User: My target is the PhiE125 gp8 family phage protein from Alphaproteobacteria, possibly just one domain of it, and I have a 63-residue minibinder.

Target: MRVIEAGEIPAGVDLADFKRSVHIAAEDLDDDGALQLALQSAEAVVATATGRPLAPRAVEFVVVRGAWRRWWFPVLPVQELLALAVDDGAGGWIDQPLDGAWVQQAHDEPQLVLGASWAGHGVPGELLRVQARVGGADNSVVNRSRQAIFLLAKEWFEAGISIEGEEAPRLSFGVRLLMKQARYQRPCEVA

Starting binder: QSFSEEALEYFELLFKKYEKDELKEAADDDDDEEDEEEFRKELKKRFKKDRKFIESVAKQIQQ

Modelled complex:
């Protein structure tokens, strides 16, 4: 998965909420730059680890086309299918129509469906590029994701103010547990 | 694509923004070029440390 929108880094958590959670006064702006860096970095790590980004973003996937008509996204929720393209055999991409392709989101298990009427080019074994808008705060484990983000951001900020150690700090058990509980289990692993 | 590559890609974007904002703030102070150069060294040290932390997190999650 790769983020394809330039410019803005999506943020699904609020710095003011984070400052309250670590007992820093709203008027105390001294560390806001470092706090924001820790917070958004923690959000990015948790989004990747769980497959449940809180802030919507445009992303791309490159998959082997094969014979399948259904492909489970590795992340949820999927808000919108943006584009499909096939490789041209020369390092380029050929845009494909979206008519007859859709996202089916039953039971928080989003699938790309290539319907029988989909007129796209595809030879089994070639690459398909899927671009979609993914993420959002309305998922079944949003509170655990937020708790994991805040706890990781706190640990990250505190480690960043310690200059003497060059070794990476270890994740706390609490952060590991929260992320494990929030992790999306992709259905195609069961097939 | 590994977990660490995706997380590092996001972190590098975030750090570039943080670095740009911090250097702009430092440049708006007095004409203290030695302090600005020392601050740039500190930012590079923070980048390396934070990058190592993300790599460590990726390893710990996969266990």

Where does the binder sit?

Expert: Its two helices lie against a largely nonpolar surface. The first follows the target's helix from Gly33 to Ala49 and its N-terminal loop, while the second covers Trp156, Leu171 and Met179. Every structure and binding outcome here is a computed prediction, not a measurement.

User: Does L14I+R46S damage the interface?

Expert: Yes, predicted binding suffers badly, with no reliable pose. The binder's Leu14 originally rests against the target's Ile9, Gln40 and Ser41, while Arg46 only grazes Ala34 and Gly160. Isoleucine's branch near the backbone may fit poorly, but either substitution could be responsible.

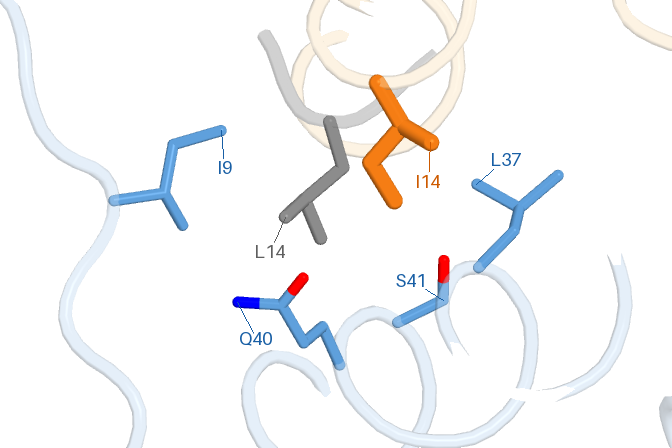
L14I laid onto the starting pose near Ile9, Gln40 and Ser41, with the old side chain gray, the new one orange and target residues blue. Dashes in these pictures mark polar contacts in a single prediction; the text follows the consensus of the predictions, so the two can differ.

User: Would Y10E+D30G bind less well than the starting design?

Expert: No, it is predicted to bind better and becomes the current lead. The binder's Tyr10 touches the target's Val3, Ile9, Pro10 and Ala44 and hydrogen-bonds to Arg57. Glu10 keeps only Ala44, and loop position 30 has no lasting contact either way. An acid may suit the neighborhood of Arg57, but the contacts don't explain the gain.

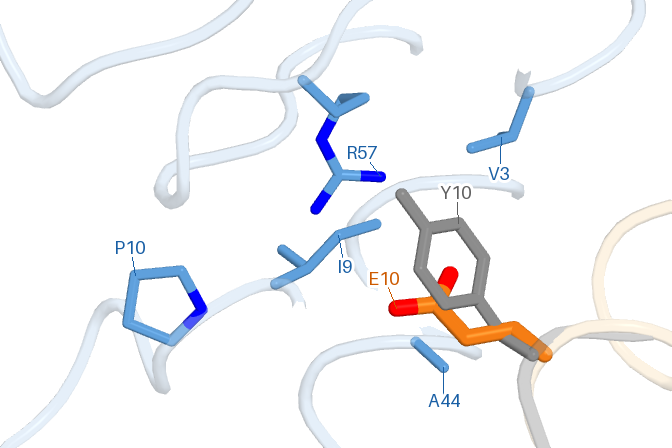
Y10E beside the target's Val3, Ile9, Ala44 and Arg57.

User: Does E6D+E10H improve on the current lead?

Expert: No, predicted binding declines. The binder's shorter Asp6 leaves the target's Thr48 and hydrogen-bonds to the Met1 backbone, while His10 adds Val3 to its Ala44 contact. Losing the Thr48 contact or the negative charge at position 10 may outweigh those additions.

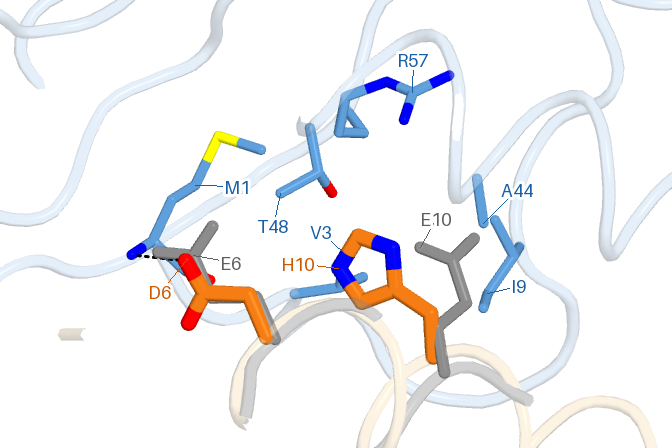
E6D and E10H with the target's Met1, Val3, Ala44 and Thr48.

User: Does Y18V+Q60V harm the interface?

Expert: Yes, binding likely suffers greatly, and the model cannot place the binder with confidence. In the lead, Tyr18 covers the target's Gly33 and Leu37, and Gln60 lies against Leu171. Valine is shorter than both and less at home in a helix, so either change could hurt.

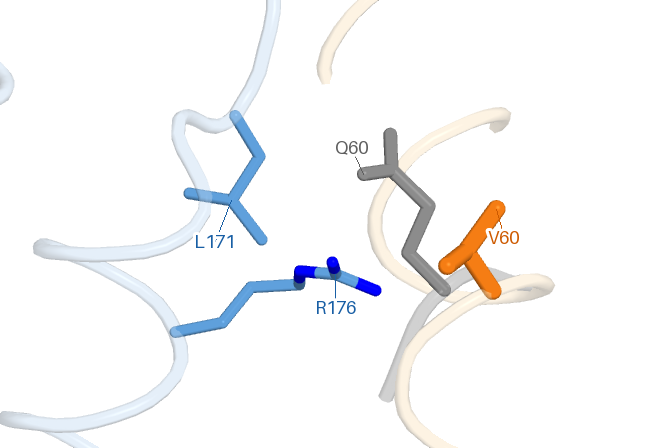
Q60V laid onto the lead's pose near the target's Leu171 and Arg176.

User: Would R46K bind less well than the current lead?

Expert: No, it is expected to bind better, so it is carried forward. The binder's Arg46 brushes the target's Ala34, Leu37 and Gly160, whereas Lys46 brushes only Leu37. Binder Ile54 also gains the target's Val45. Lysine keeps the charge with a slimmer tip, which perhaps lets the helix settle closer.

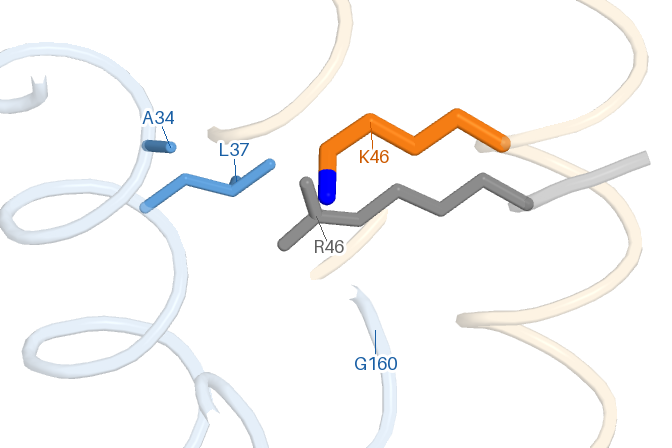
R46K near the target's Ala34, Leu37 and Gly160.

User: Is binding improved with A7V+L13I?

Expert: Yes, predicted binding improves, making this the current lead. The binder's Ala7 reaches only the target's Val45, but Val7 spans Ala44, Val45 and Thr48, though Ile54 loses Val45. Position 13 has no steady contact before or after. Fuller nonpolar packing by valine is a plausible cause, though it isn't tested alone.

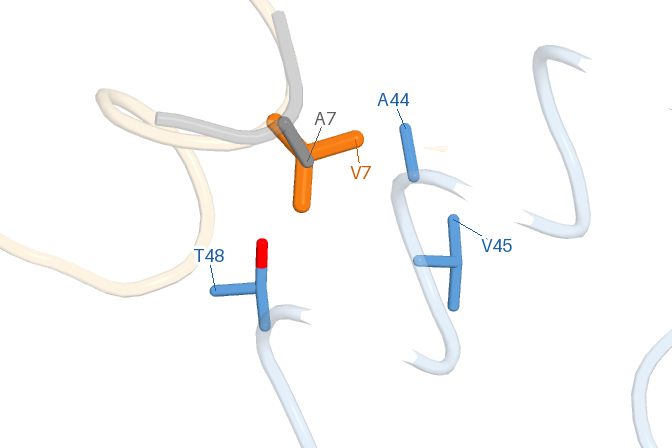
A7V against the target's Ala44, Val45 and Thr48.

User: Does Y18W+I61V damage the interface?

Expert: Yes, the predicted loss is large, and no dependable pose emerges. The lead's Tyr18 lies over the target's Gly33, Ala34 and Leu37, and its Ile61 meets Met179. Tryptophan may be too bulky so near the target's backbone, or valine too short to reach the methionine.

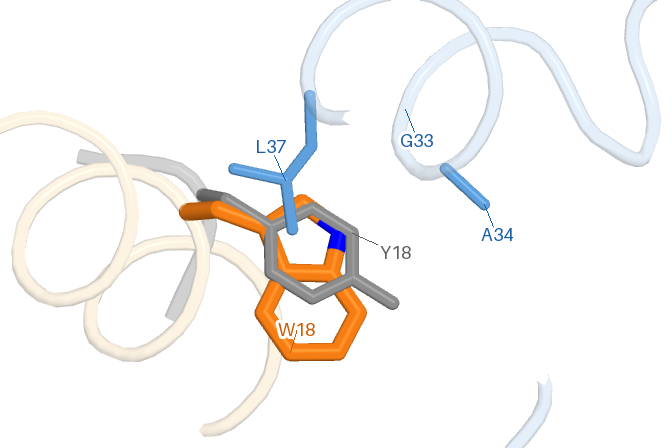
Y18W by the target's Gly33, Ala34 and Leu37.

User: Would D50N+I61L bind more weakly than the current lead?

Expert: No, it is modelled to bind better and takes over as lead. The binder's Asn50 keeps the hydrogen bond to the target's Trp156 without aspartate's charge, and position 61 moves from Met179 to Leu171. Binder Gln1 gains a hydrogen bond to the Met1 backbone and Glu10 gains Val3 and Ile9, while Tyr18 loses Ala34 and Phe53 loses Leu152. A neutral amide may suit this nonpolar patch, but the credit can't be divided.

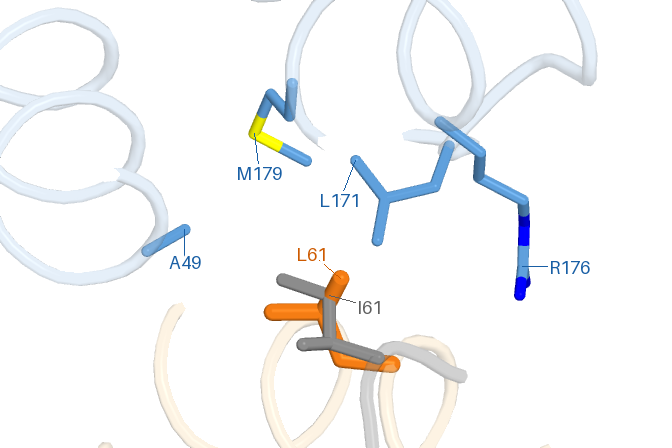
I61L among the target's Ala49, Leu171, Arg176 and Met179.

User: Does I54Y+Q60I improve binding?

Expert: No, predicted binding falls sharply, with no trustworthy pose. The lead's Ile54 sits against the target's Trp156, where tyrosine may be too large. Its Gln60 hydrogen-bonds to the backbone of Pro169 and Leu171, which an isoleucine side chain cannot do. Either could account for the drop.

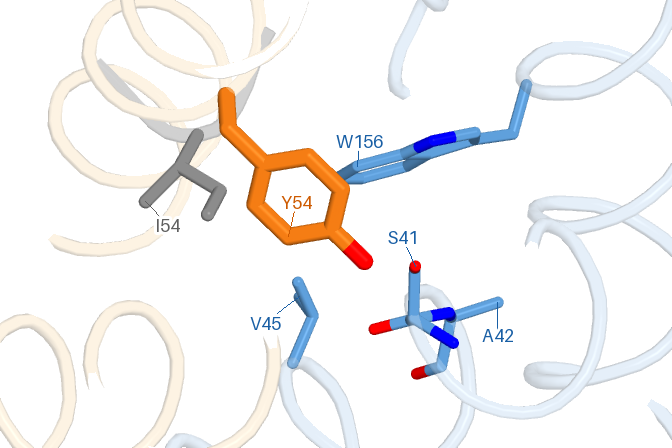
I54Y laid onto the lead's pose near the target's Ser41, Val45 and Trp156.

User: Is S2K harmful to the interface?

Expert: Yes, binding likely suffers a great deal. Neither residue at binder position 2 holds a target contact, but neighboring Gln1 loses its hydrogen bond to the target's Met1. Serine often caps the start of a helix, so lysine may unsettle this end, although the contacts alone hardly explain so large a loss.

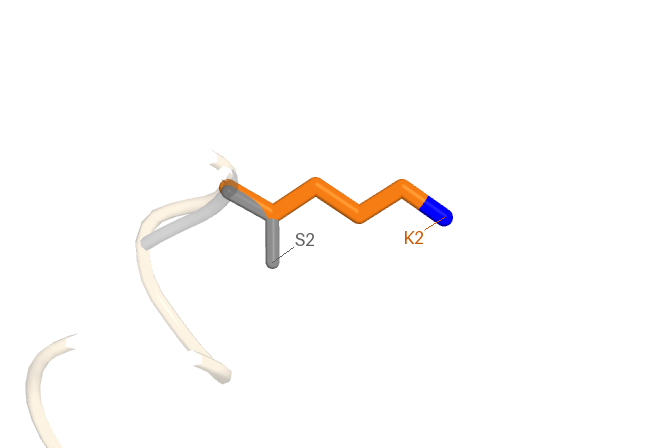
S2K, with no target residue close enough to be drawn.

User: Would F3Q+K49R bind less well than the current lead?

Expert: Yes, less well, by prediction. The binder's Phe3 covers the target's Val45, Thr48 and Ala49, while Gln3 keeps only Thr48. Arg49 touches Ile163 but gives up lysine's hydrogen bonds to the Ala159 and Gly160 backbone. New contacts from binder Val57 and Leu61 apparently don't compensate.

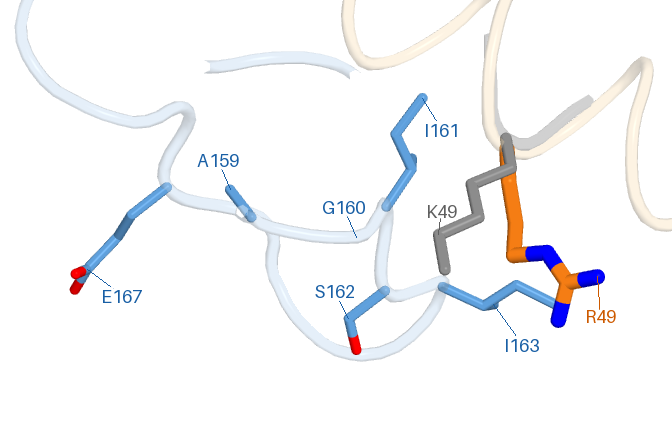
K49R near the target's Ala159, Gly160 and Ile163.

User: Does E9W+F11N bind better than the current lead?

Expert: No, predicted binding is far weaker, and the pose is uncertain. In the lead, Glu9 lies against the target's Arg2, and Phe11 against Leu37 and Ser41. The pair removes both an acid beside an arginine and a ring from a nonpolar contact, and either might matter.

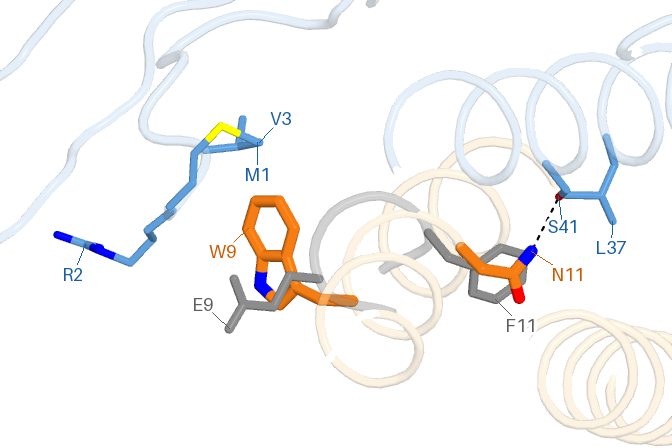
E9W and F11N with the target's Arg2, Leu37 and Ser41.

User: Does E9D damage the interface?

Expert: No, binding likely holds, and the lead stays as it is. The binder's Asp9 touches the target's Arg2 just as Glu9 does, suggesting that either length of acid serves here.

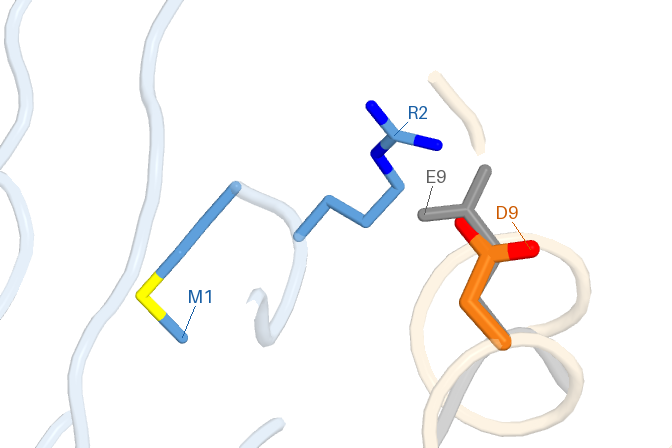
E9D beside the target's Met1 and Arg2.

User: Would F15L+L61I bind less well?

Expert: Yes, far less well in the prediction, which settles on no convincing pose. The lead's Phe15 contacts the target's Leu37, and its Leu61 contacts Leu171. Earlier leads dock with Ile61, so suspicion falls more on the lost ring at position 15, though it isn't isolated.

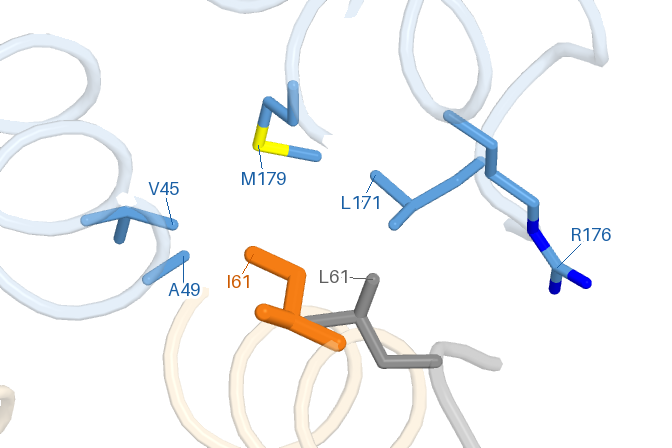
L61I near the target's Ala49, Leu171 and Met179.

User: Does L14Q+K17R improve on the current lead?

Expert: No, predicted binding declines steeply. The binder's Gln14 keeps the target's Gln40 and adds Glu43 and Ala44, but loses leucine's nonpolar contact with Ile9. Arg17 trades lysine's salt bridge with Glu8 for one with Glu43 and hydrogen-bonds to the Ile9 backbone. Meanwhile, binder Gln1, Phe3 and Glu6 lose contacts, so the new polar interactions may come at the cost of seating the first helix.

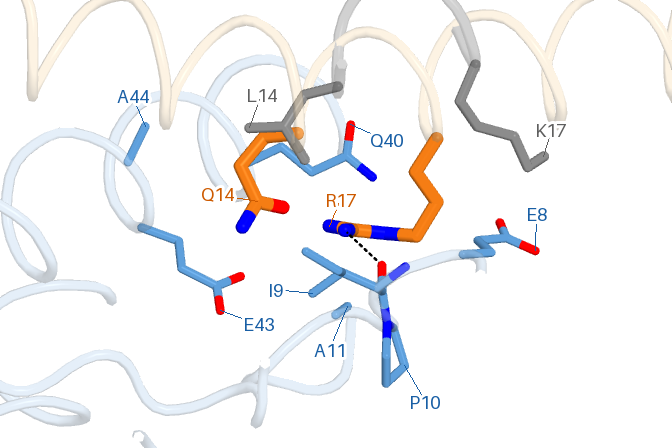
L14Q and K17R among the target's Glu8, Ile9, Gln40 and Glu43.

User: Does F15E hurt the interface?

Expert: Yes, binding likely suffers severely, with no credible pose. This substitution alone replaces the binder's ring against the target's Leu37 with a charged group. Together with the leucine design, it suggests that position 15 needs a large nonpolar side chain.

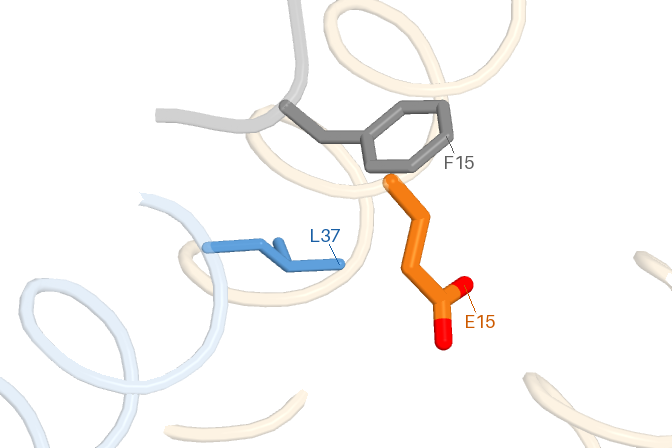
F15E beside the target's Leu37.

User: Would F3Q+E10R bind less well than the current lead?

Expert: Yes, it is predicted to bind much less well, and the pose shifts. The binder's Gln3 hydrogen-bonds to the target's Thr48 backbone but loses Val45 and Ala49. In this lead, Glu10 forms a salt bridge with the target's Arg57; Arg10 loses that and Val3, and may be repelled. F3Q costs less when paired with K49R, which hints that the charge reversal adds harm.

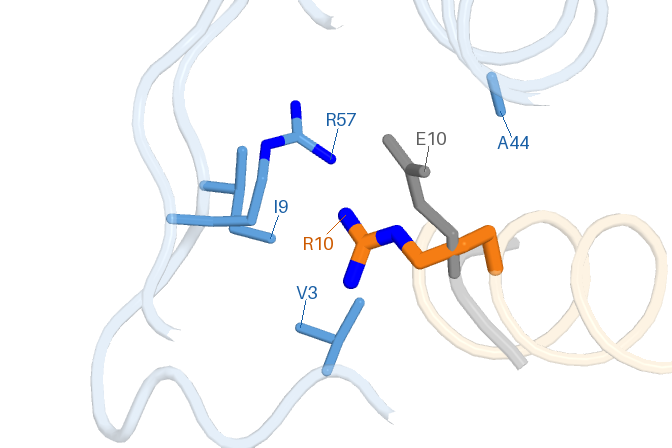
E10R with the target's Val3, Ile9, Ala44 and Arg57.

User: Is binding improved with E10Y?

Expert: No, predicted binding drops greatly. The binder's Tyr10 keeps the target's Ile9 and Ala44 and adds Ala6, but loses Val3 and the Arg57 salt bridge. Binder Gln1, Phe11 and Ile13 also lose contacts. This isolates glutamate's advantage over tyrosine, plausibly through charge pairing.

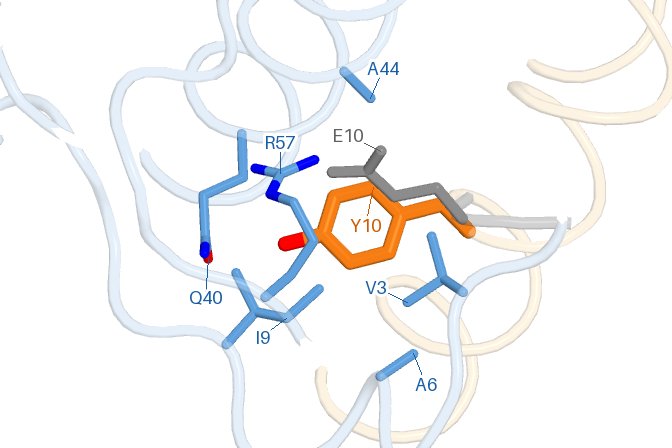
E10Y near the target's Ala6, Ile9, Ala44 and Arg57.

User: Which design is best overall?

Expert: The one carrying A7V+Y10E+L13I+D30G+R46K+D50N+I61L. It has a confidently modelled interface and is predicted to bind far better than the starting design.

Final binder: QSFSEEVLEEFEILFKKYEKDELKEAADDGDDEEDEEEFRKELKKKFKKNRKFIESVAKQLQQ

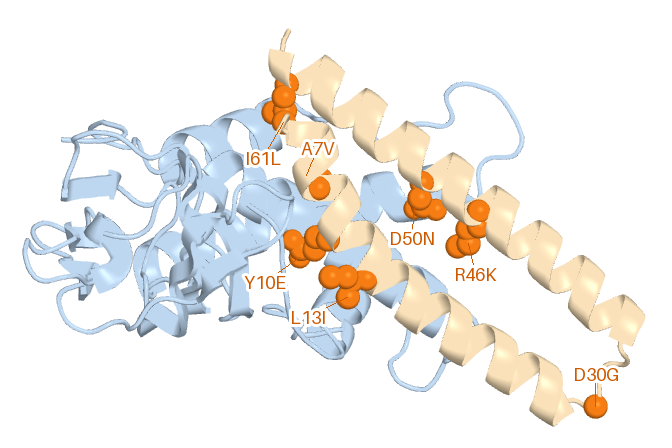
The final complex, with the target pale blue, the binder pale orange and side chains that differ from the start as orange spheres.

User: What does this target want from a binder?

Expert: The predictions favor nonpolar packing along the first helix: binder Phe3 and Val7 around the target's Val45 and Thr48, Leu14 against Ile9, and aromatic Phe11, Phe15 and Tyr18 around Leu37. Beside these, they favor Glu10 paired with the target's Arg57 and accept either acid at position 9.

On the second helix, the favored design has Asn50, Phe53 and Ile54 at the target's Trp156, Val57 and Leu61 at Leu171, and Lys49 and Gln60 hydrogen-bonding to the target's backbone. Lysine is preferred to arginine at binder position 46.

The clearest things to avoid, each predicted to weaken binding on its own, are glutamate at 15, tyrosine at 10 and lysine in place of Ser2. Paired substitutions give less certain warnings against polar residues at 3, 11 and 14, arginine at 10, resizing 18 or 54, and losing the amide at 60.